# Fitting an antibody to the helices of HrpF

The site on the HrpF protein poses a mixed chemical problem. Its helices display acidic side chains, which are costly to take out of water without a polar partner, beside small and nonpolar residues. A binder, here an antibody Fv, has to accommodate both. All structures and binding outcomes below are computed predictions, and none comes from an experiment.

Target sequence: MSIAQISLPKGVGPHAEKLFDAITQASNADELNRAGGKAEGFVLGLESTKAIKSQVAESLYVAYDDAASQRAAELA

Starting Fv: VH: QITLKESGPTLVKPTQTLTLTCTVSGFSVAGMIANWIRQPPGKALEWLGVIYWDGDKYYNAAFMSRLTITKDNSKNQVVLTMNNMDPVDTATYYCARSSLFPRHPLLYYWGQGTLVTVSS VL: DIQMTQSPSSLSASVGDRVTITCKASQDISNRLAWYQQKPGKAPKLLIYDASRRRTGVPDRFSGSGYGTDFTFTISSLQPEDIATYFCQQYYSLPWTFGQGTKLEIK

The two are predicted to dock like this:
Amino acid sequence: MSIAQISLPKGVGPHAEKLFDAITQASNADELNRAGGKAEGFVLGLESTKAIKSQVAESLYVAYDDAASQRAAELA
Amino acid sequence: QITLKESGPTLVKPTQTLTLTCTVSGFSVAGMIANWIRQPPGKALEWLGVIYWDGDKYYNAAFMSRLTITKDNSKNQVVLTMNNMDPVDTATYYCARSSLFPRHPLLYYWGQGTLVTVSS
Amino acid sequence: DIQMTQSPSSLSASVGDRVTITCKASQDISNRLAWYQQKPGKAPKLLIYDASRRRTGVPDRFSGSGYGTDFTFTISSLQPEDIATYFCQQYYSLPWTFGQGTKLEIK
Repeated sequence: MSIAQISLPKGVGPHAEKLFDAITQASNADELNRAGGKAEGFVLGLESTKAIKSQVAESLYVAYDDAASQRAAELA
Repeated sequence: QITLKESGPTLVKPTQTLTLTCTVSGFSVAGMIANWIRQPPGKALEWLGVIYWDGDKYYNAAFMSRLTITKDNSKNQVVLTMNNMDPVDTATYYCARSSLFPRHPLLYYWGQGTLVTVSS
Repeated sequence: DIQMTQSPSSLSASVGDRVTITCKASQDISNRLAWYQQKPGKAPKLLIYDASRRRTGVPDRFSGSGYGTDFTFTISSLQPEDIATYFCQQYYSLPWTFGQGTKLEIK
């Protein structure tokens, strides 16, 4: 699953994808937790500065959370 | 479509051990952060504990001496075990999935709940 | 443990009324507060998180505000389908704790 379908402000998309890839490619629990935390902080920053609306922020949270949960299952 | 369903309803006698299962569909339990919460009749929700996807567990201190939360990946289930049940433990018990995000441990997905009655 | 105290415990209002429910934390919890709606026989449903942020799909008439210890939940124009019990929950520190709830009825 990718976040490419989520409409993001210009310039934000590449960063959002980089964070997504870090989650899906994490090799152990510590890497996954760090990647998840970075993605969470990114979305919080975008929402808090009103660069994205709350609906977009939730879509990102859900996408990152689903990716993290899927990767966690693979590492288990 | 993710669904959670608690086993039961259950009638147990005082001092007996309660075992509840939460069967998860549409999502792998192995990657899930799973919570158990209960609601005594007419009272506030009480958070019981959580098991993280990496196996770490945290229990509410009020229950930790008699509470165990585990996963059964082969059946895609989360399991609650609570020893030494008492009539005051009569409640609706819920399993719920929270997000993996440390600052937003929000309970997005809830089971329908199951009534546990503890009486002689 | 952080205690969450809601008021009022019950409330009766007419369709179209503005409804306000308050929640007070026994210590500073920043904005780490959620509001849930629970209909009889059903599990709670998350409406508001971080004190003021609506979950996707939640109607605009629901809002929240507050920071620190004092939090407010508002329904700007009450609808018949809003009959429910409403709970606050803190997620600042374990154990997660909930307010006792406010039962909302239509008169």

Numbering is sequential along each chain and follows no antibody scheme. Each candidate is made from, and compared with, the baseline: the best design so far.

## Loops facing the acidic residues

Heavy-chain Y108 only grazes target E58. Does Y108->T weaken or strengthen predicted binding?

Result: Neither; it holds about steady, and the baseline stays. T108 makes no lasting target contact, which suggests that the ring contributes little here.

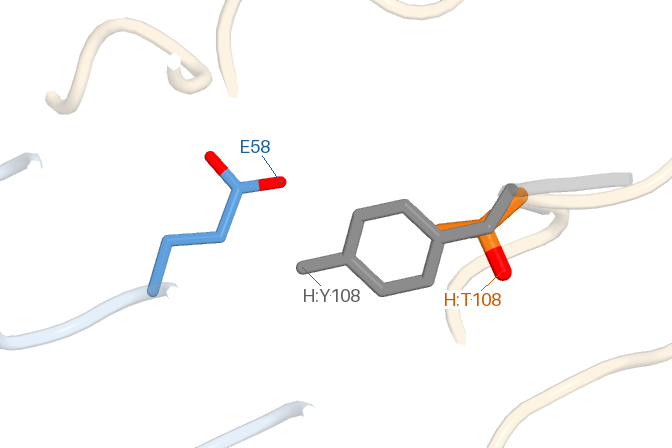
Heavy-chain Y108->T beside target E58, with the old side chain gray, the new one orange and target residues blue. Throughout, dashed lines are the polar contacts of just the one model drawn; the description keeps to bonds found in a majority of the models.

Heavy-chain S99 brushes target D65, while light-chain T56 hydrogen-bonds to target E58 through both backbone and side chain. Do S99->T and T56->N together bring a predicted gain in affinity?

Result: Yes, computed affinity improves, and both enter the baseline. T99 packs against D65. N56 keeps the backbone bond, rests against target Q55 and E58, and hydrogen-bonds to the Q55 backbone. Heavy-chain Y108 also gains a bond to E58. A closer fit may explain the gain, but neither change can be credited alone.

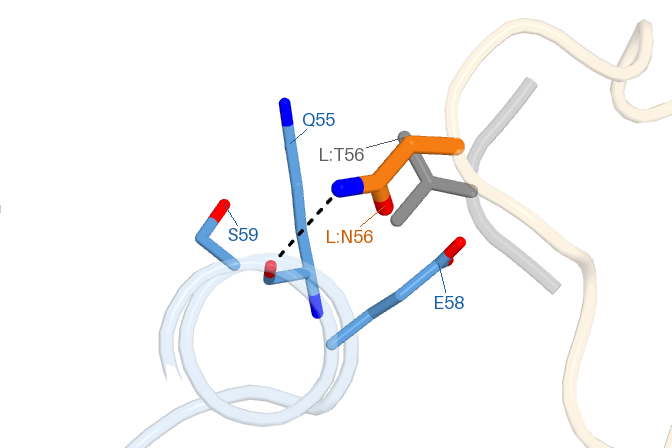
Light-chain T56->N with target Q55, E58 and S59.

Heavy-chain R103 lies against target E40 and bonds to it through its backbone. Does R103->K strengthen modelled binding?

Result: No, predicted binding stays about the same, and R103 remains. Lysine keeps the backbone bond and positive charge, probably making it a near equivalent.

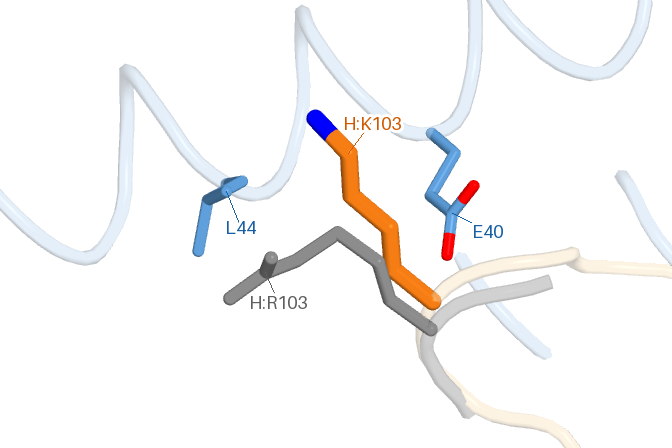
Heavy-chain R103->K with target E40 and L44.

Heavy-chain F101 contacts target G36, E40, Y61, Y64 and D65. Is the F101->L candidate expected to bind less or more avidly than the baseline?

Result: More avidly, by prediction, so L101 is carried forward. It packs against target G36, E40, D65 and A68 and adds a backbone hydrogen bond to D65. Light-chain Y49 gains a bond to target E58. The smaller nonpolar side chain may let the CDR-H3 loop settle more comfortably between the helices.

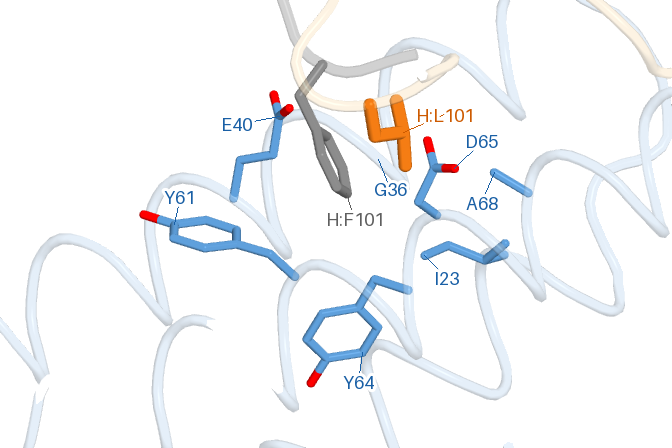
Heavy-chain F101->L among target G36, E40, Y61, Y64, D65 and A68.

Heavy-chain P102 has only marginal contact with target E40. Would P102->K make predicted binding worse or better?

Result: Neither to any clear degree, and proline stays. Lysine also hardly reaches E40, so its charge apparently finds no partner.

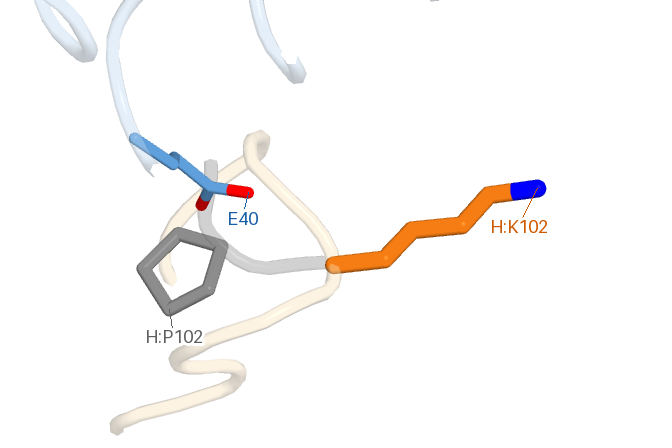
Heavy-chain P102->K near target E40.

## The flanking loops: CDR-H1, CDR-H2 and CDR-L2

Heavy-chain G31 skims target S69, A72 and A73. Does G31->E weaken or strengthen computed binding?

Result: It greatly weakens predicted binding and is dropped. E31 presses against S69 and A73, while heavy-chain L101 loses its target G36 contact and D65 bond, and light-chain Y49 its bond to target E58. Added bulk and negative charge near an acidic surface may displace the binder.

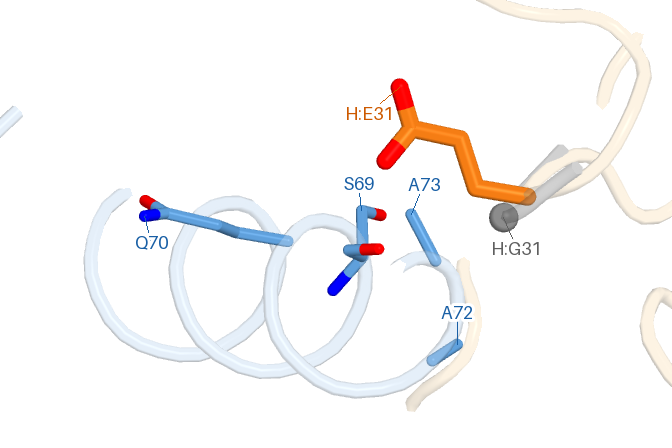
Heavy-chain G31->E with target S69, Q70, A72 and A73.

Heavy-chain A30 touches target A73, and heavy-chain W53 covers target A29, L32 and A72. Is A30->M with W53->V predicted to raise affinity?

Result: No, the pair reduces computed affinity, and neither is kept. M30 reaches target A73 and A76, but V53 retains only a glancing contact with A72. Losing the broad tryptophan ring is a plausible cause, although the two changes are not separated.

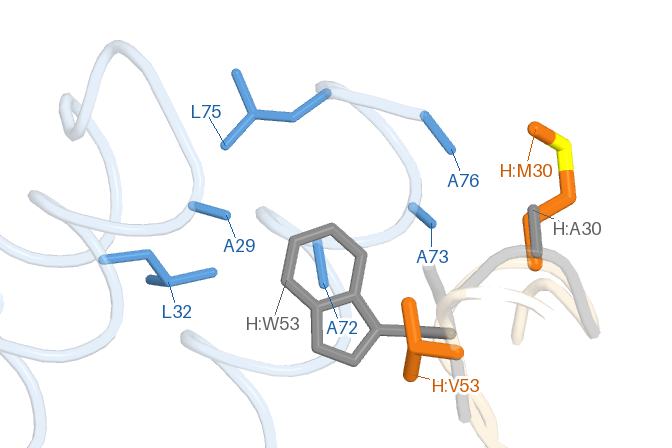
Heavy-chain A30->M and W53->V with target A29, L32, A72, A73, L75 and A76.

Light-chain N56 now rests against target Q55 and E58, hydrogen-bonding to the Q55 backbone and target S59. Does N56->S strengthen predicted binding?

Result: No, modelled binding gets weaker, so N56 stays. Serine retains only a backbone bond to E58, probably because it is too short to replace the amide's contacts.

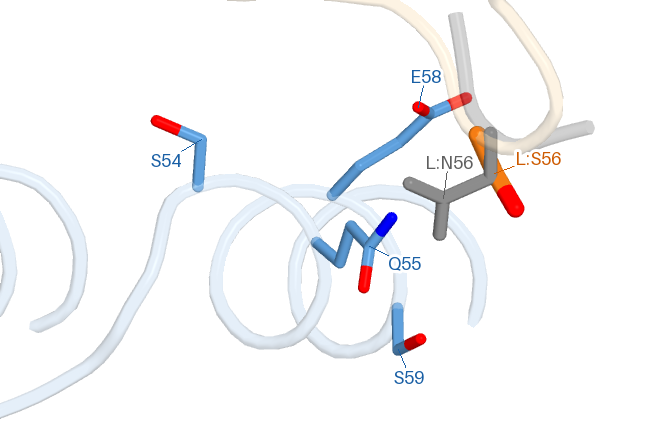
Light-chain N56->S with target S54, Q55, E58 and S59.

## Around target E40 and E58

In the current baseline, heavy-chain R103 only brushes target E40. Should the R103->L candidate be expected to bind less or more avidly?

Result: More avidly in the prediction, and it becomes the baseline. L103 packs against E40 and bonds to it through the backbone. Heavy-chain P102 gains contact with target G36 and G37, and heavy-chain W53 with target L75, though some contacts with target D65 and E58 disappear. Leucine may seat the loop better by lying along the glutamate's carbon stem.

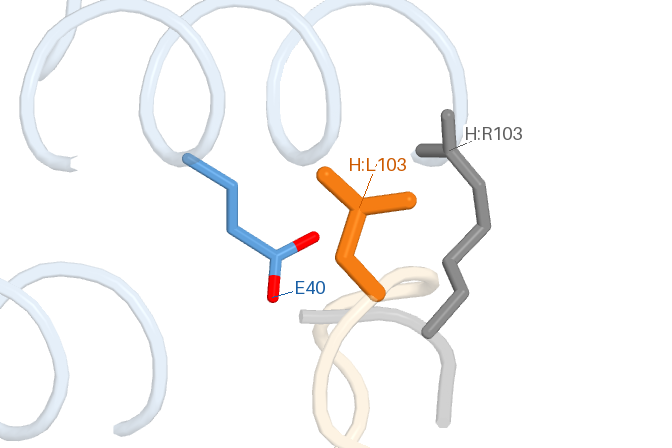
Heavy-chain R103->L beside target E40, with the old binder laid onto the new pose.

Heavy-chain Y108 sits at the fringe of target E58 and V62. Would Y108->M make modelled binding worse or better?

Result: Neither; the prediction is about level, and the baseline stands. Like threonine, methionine finds no steady contact, so presumably little is lost or gained.

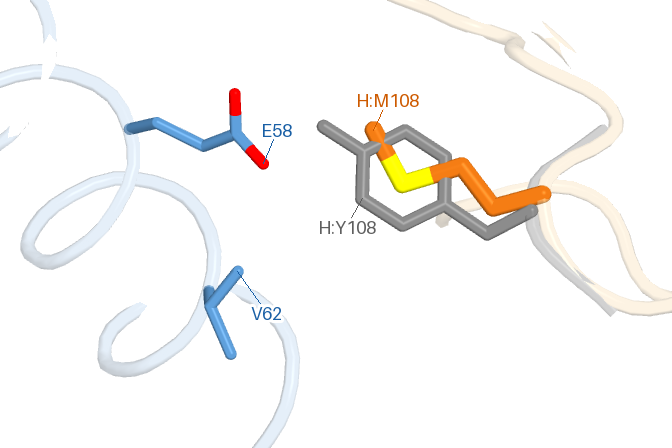
Heavy-chain Y108->M with target E58 and V62.

Heavy-chain L103 meets target E40 with packing and a backbone bond. Does L103->T weaken or strengthen predicted binding?

Result: It weakens computed binding, so leucine remains. T103 hydrogen-bonds to E40 but loses the packing, and heavy-chain P102 loses contact with target G36 and G37. The new polar bond seems not to repay the poorer fit.

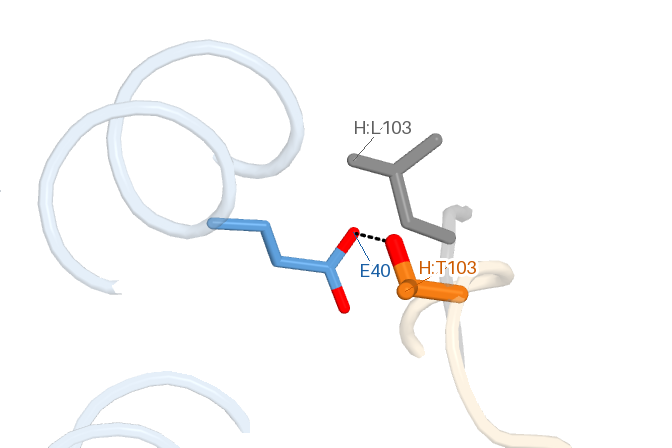
Heavy-chain L103->T beside target E40.

Light-chain Y49, a framework residue, now lightly touches target E58 and Y61. Is Y49->T a predicted gain-of-affinity change?

Result: No, computed affinity is essentially unchanged, and Y49 stays. T49 scarcely meets E58, and contacts gained and lost elsewhere may cancel.

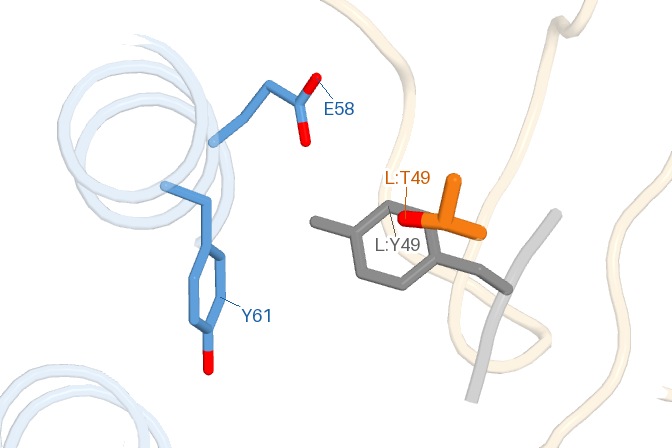
Light-chain Y49->T with target E58 and Y61.

## Across the heavy-chain face

Heavy-chain W53 spans target A29, L32, A72 and L75. Does W53->R strengthen modelled binding?

Result: No, predicted binding gets far weaker, and W53 is retained. The candidate cannot be placed reliably on the target, so its contacts are unknown. A flexible, charged side chain is probably a poor match for this nonpolar patch.

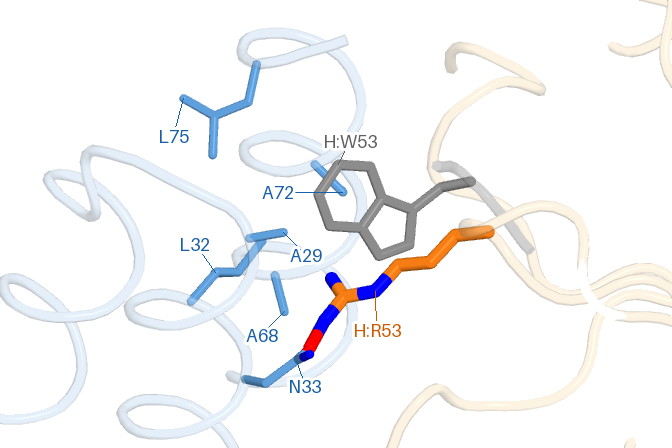
Heavy-chain W53->R with target A29, L32, N33, A68, A72 and L75.

Heavy-chain Y108 still only grazes target E58 and V62. Is the Y108->R candidate expected to bind less or more avidly?

Result: More avidly, as computed, and R108 joins the baseline. It forms a salt bridge with E58, which light-chain Y49 also engages again, although heavy-chain R97 loses its bridge to target D65. Since threonine and methionine make little difference here, a positive charge that reaches E58 is the likely benefit.

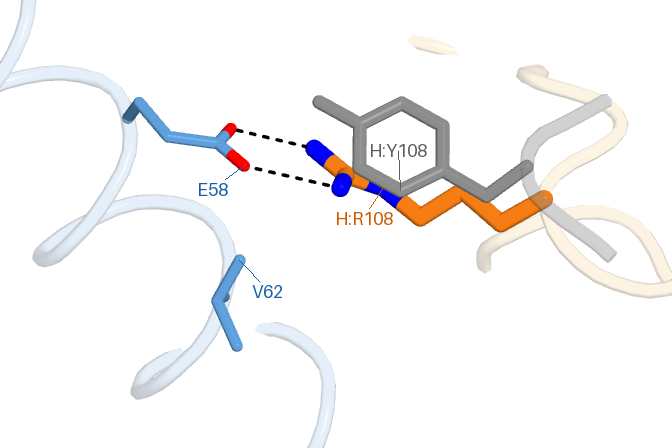
Heavy-chain Y108->R with target E58 and V62.

Heavy-chain T99 rests against target D65. Would T99->L make predicted binding worse or better?

Result: Worse in the model, so T99 stays. Leucine still touches D65, but heavy-chain L101 loses its backbone bond to that residue and its contact with target G36. The larger side chain may nudge the loop out of position.

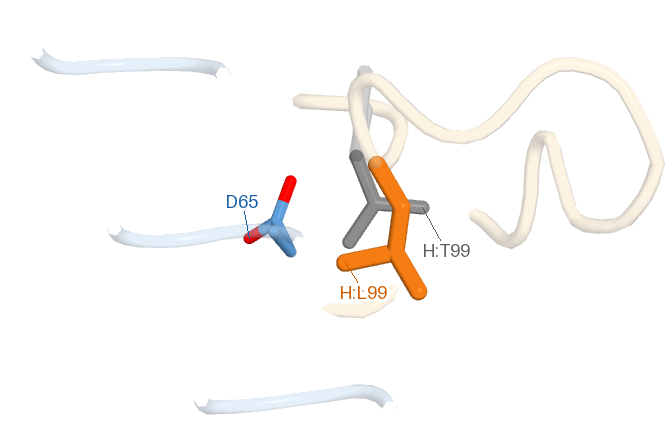
Heavy-chain T99->L beside target D65.

Heavy-chain F27 lies against target S69. Does F27->N weaken or strengthen computed binding?

Result: It weakens predicted binding and is not kept. N27 and the heavy-chain G31 backbone both bond to S69, but heavy-chain L101 loses its bond to target D65, and light-chain R53 its packing against target A57 and E58. The ring may help support CDR-H1 and orient the binder.

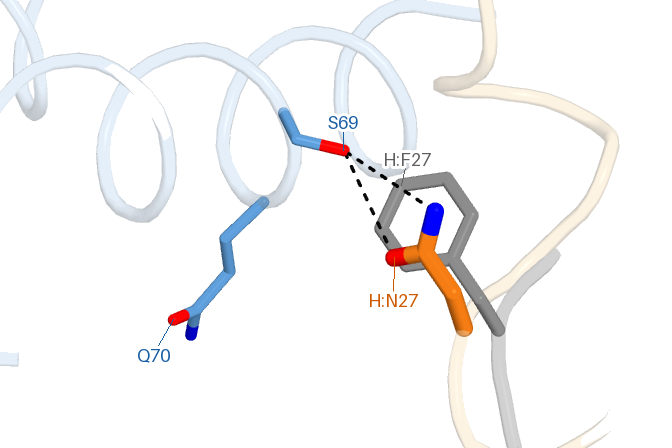
Heavy-chain F27->N with target S69 and Q70.

## The whole interface

The best design carries heavy-chain S99->T, F101->L, R103->L and Y108->R, plus light-chain T56->N. It is predicted to bind far better than the start, with a confidently modelled interface.

Final Fv: VH: QITLKESGPTLVKPTQTLTLTCTVSGFSVAGMIANWIRQPPGKALEWLGVIYWDGDKYYNAAFMSRLTITKDNSKNQVVLTMNNMDPVDTATYYCARSTLLPLHPLLRYWGQGTLVTVSS VL: DIQMTQSPSSLSASVGDRVTITCKASQDISNRLAWYQQKPGKAPKLLIYDASRRRNGVPDRFSGSGYGTDFTFTISSLQPEDIATYFCQQYYSLPWTFGQGTKLEIK

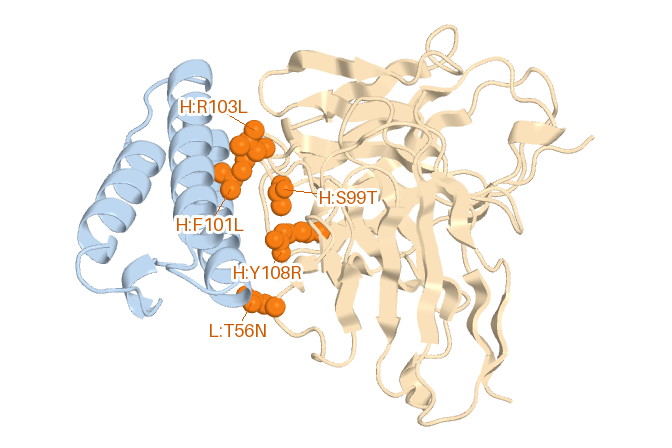
The final complex, with the target pale blue, the binder pale orange and side chains that differ from the start as orange spheres.

The predictions favor a nonpolar CDR-H3 tip whose backbone supplies hydrogen bonds to target E40 and D65. Heavy-chain L100, L101, P102 and L103 form this tip, flanked by compact T99 and by H104, which also bonds to E40. Nearby, the predictions favor aromatic rings at heavy-chain 27 and 53, the latter covering the patch around target L32, and glycine at heavy-chain 31. Around target E58, they favor arginine at heavy-chain 108 and asparagine at light-chain 56.

They disfavor glutamate at heavy-chain 31, arginine at heavy-chain 53, leucine at heavy-chain 99 and serine at light-chain 56, as well as trading packing for a small polar side chain at heavy-chain 27 or 103. Although the site is acidic, added positive charge improves predicted binding only where it forms a salt bridge.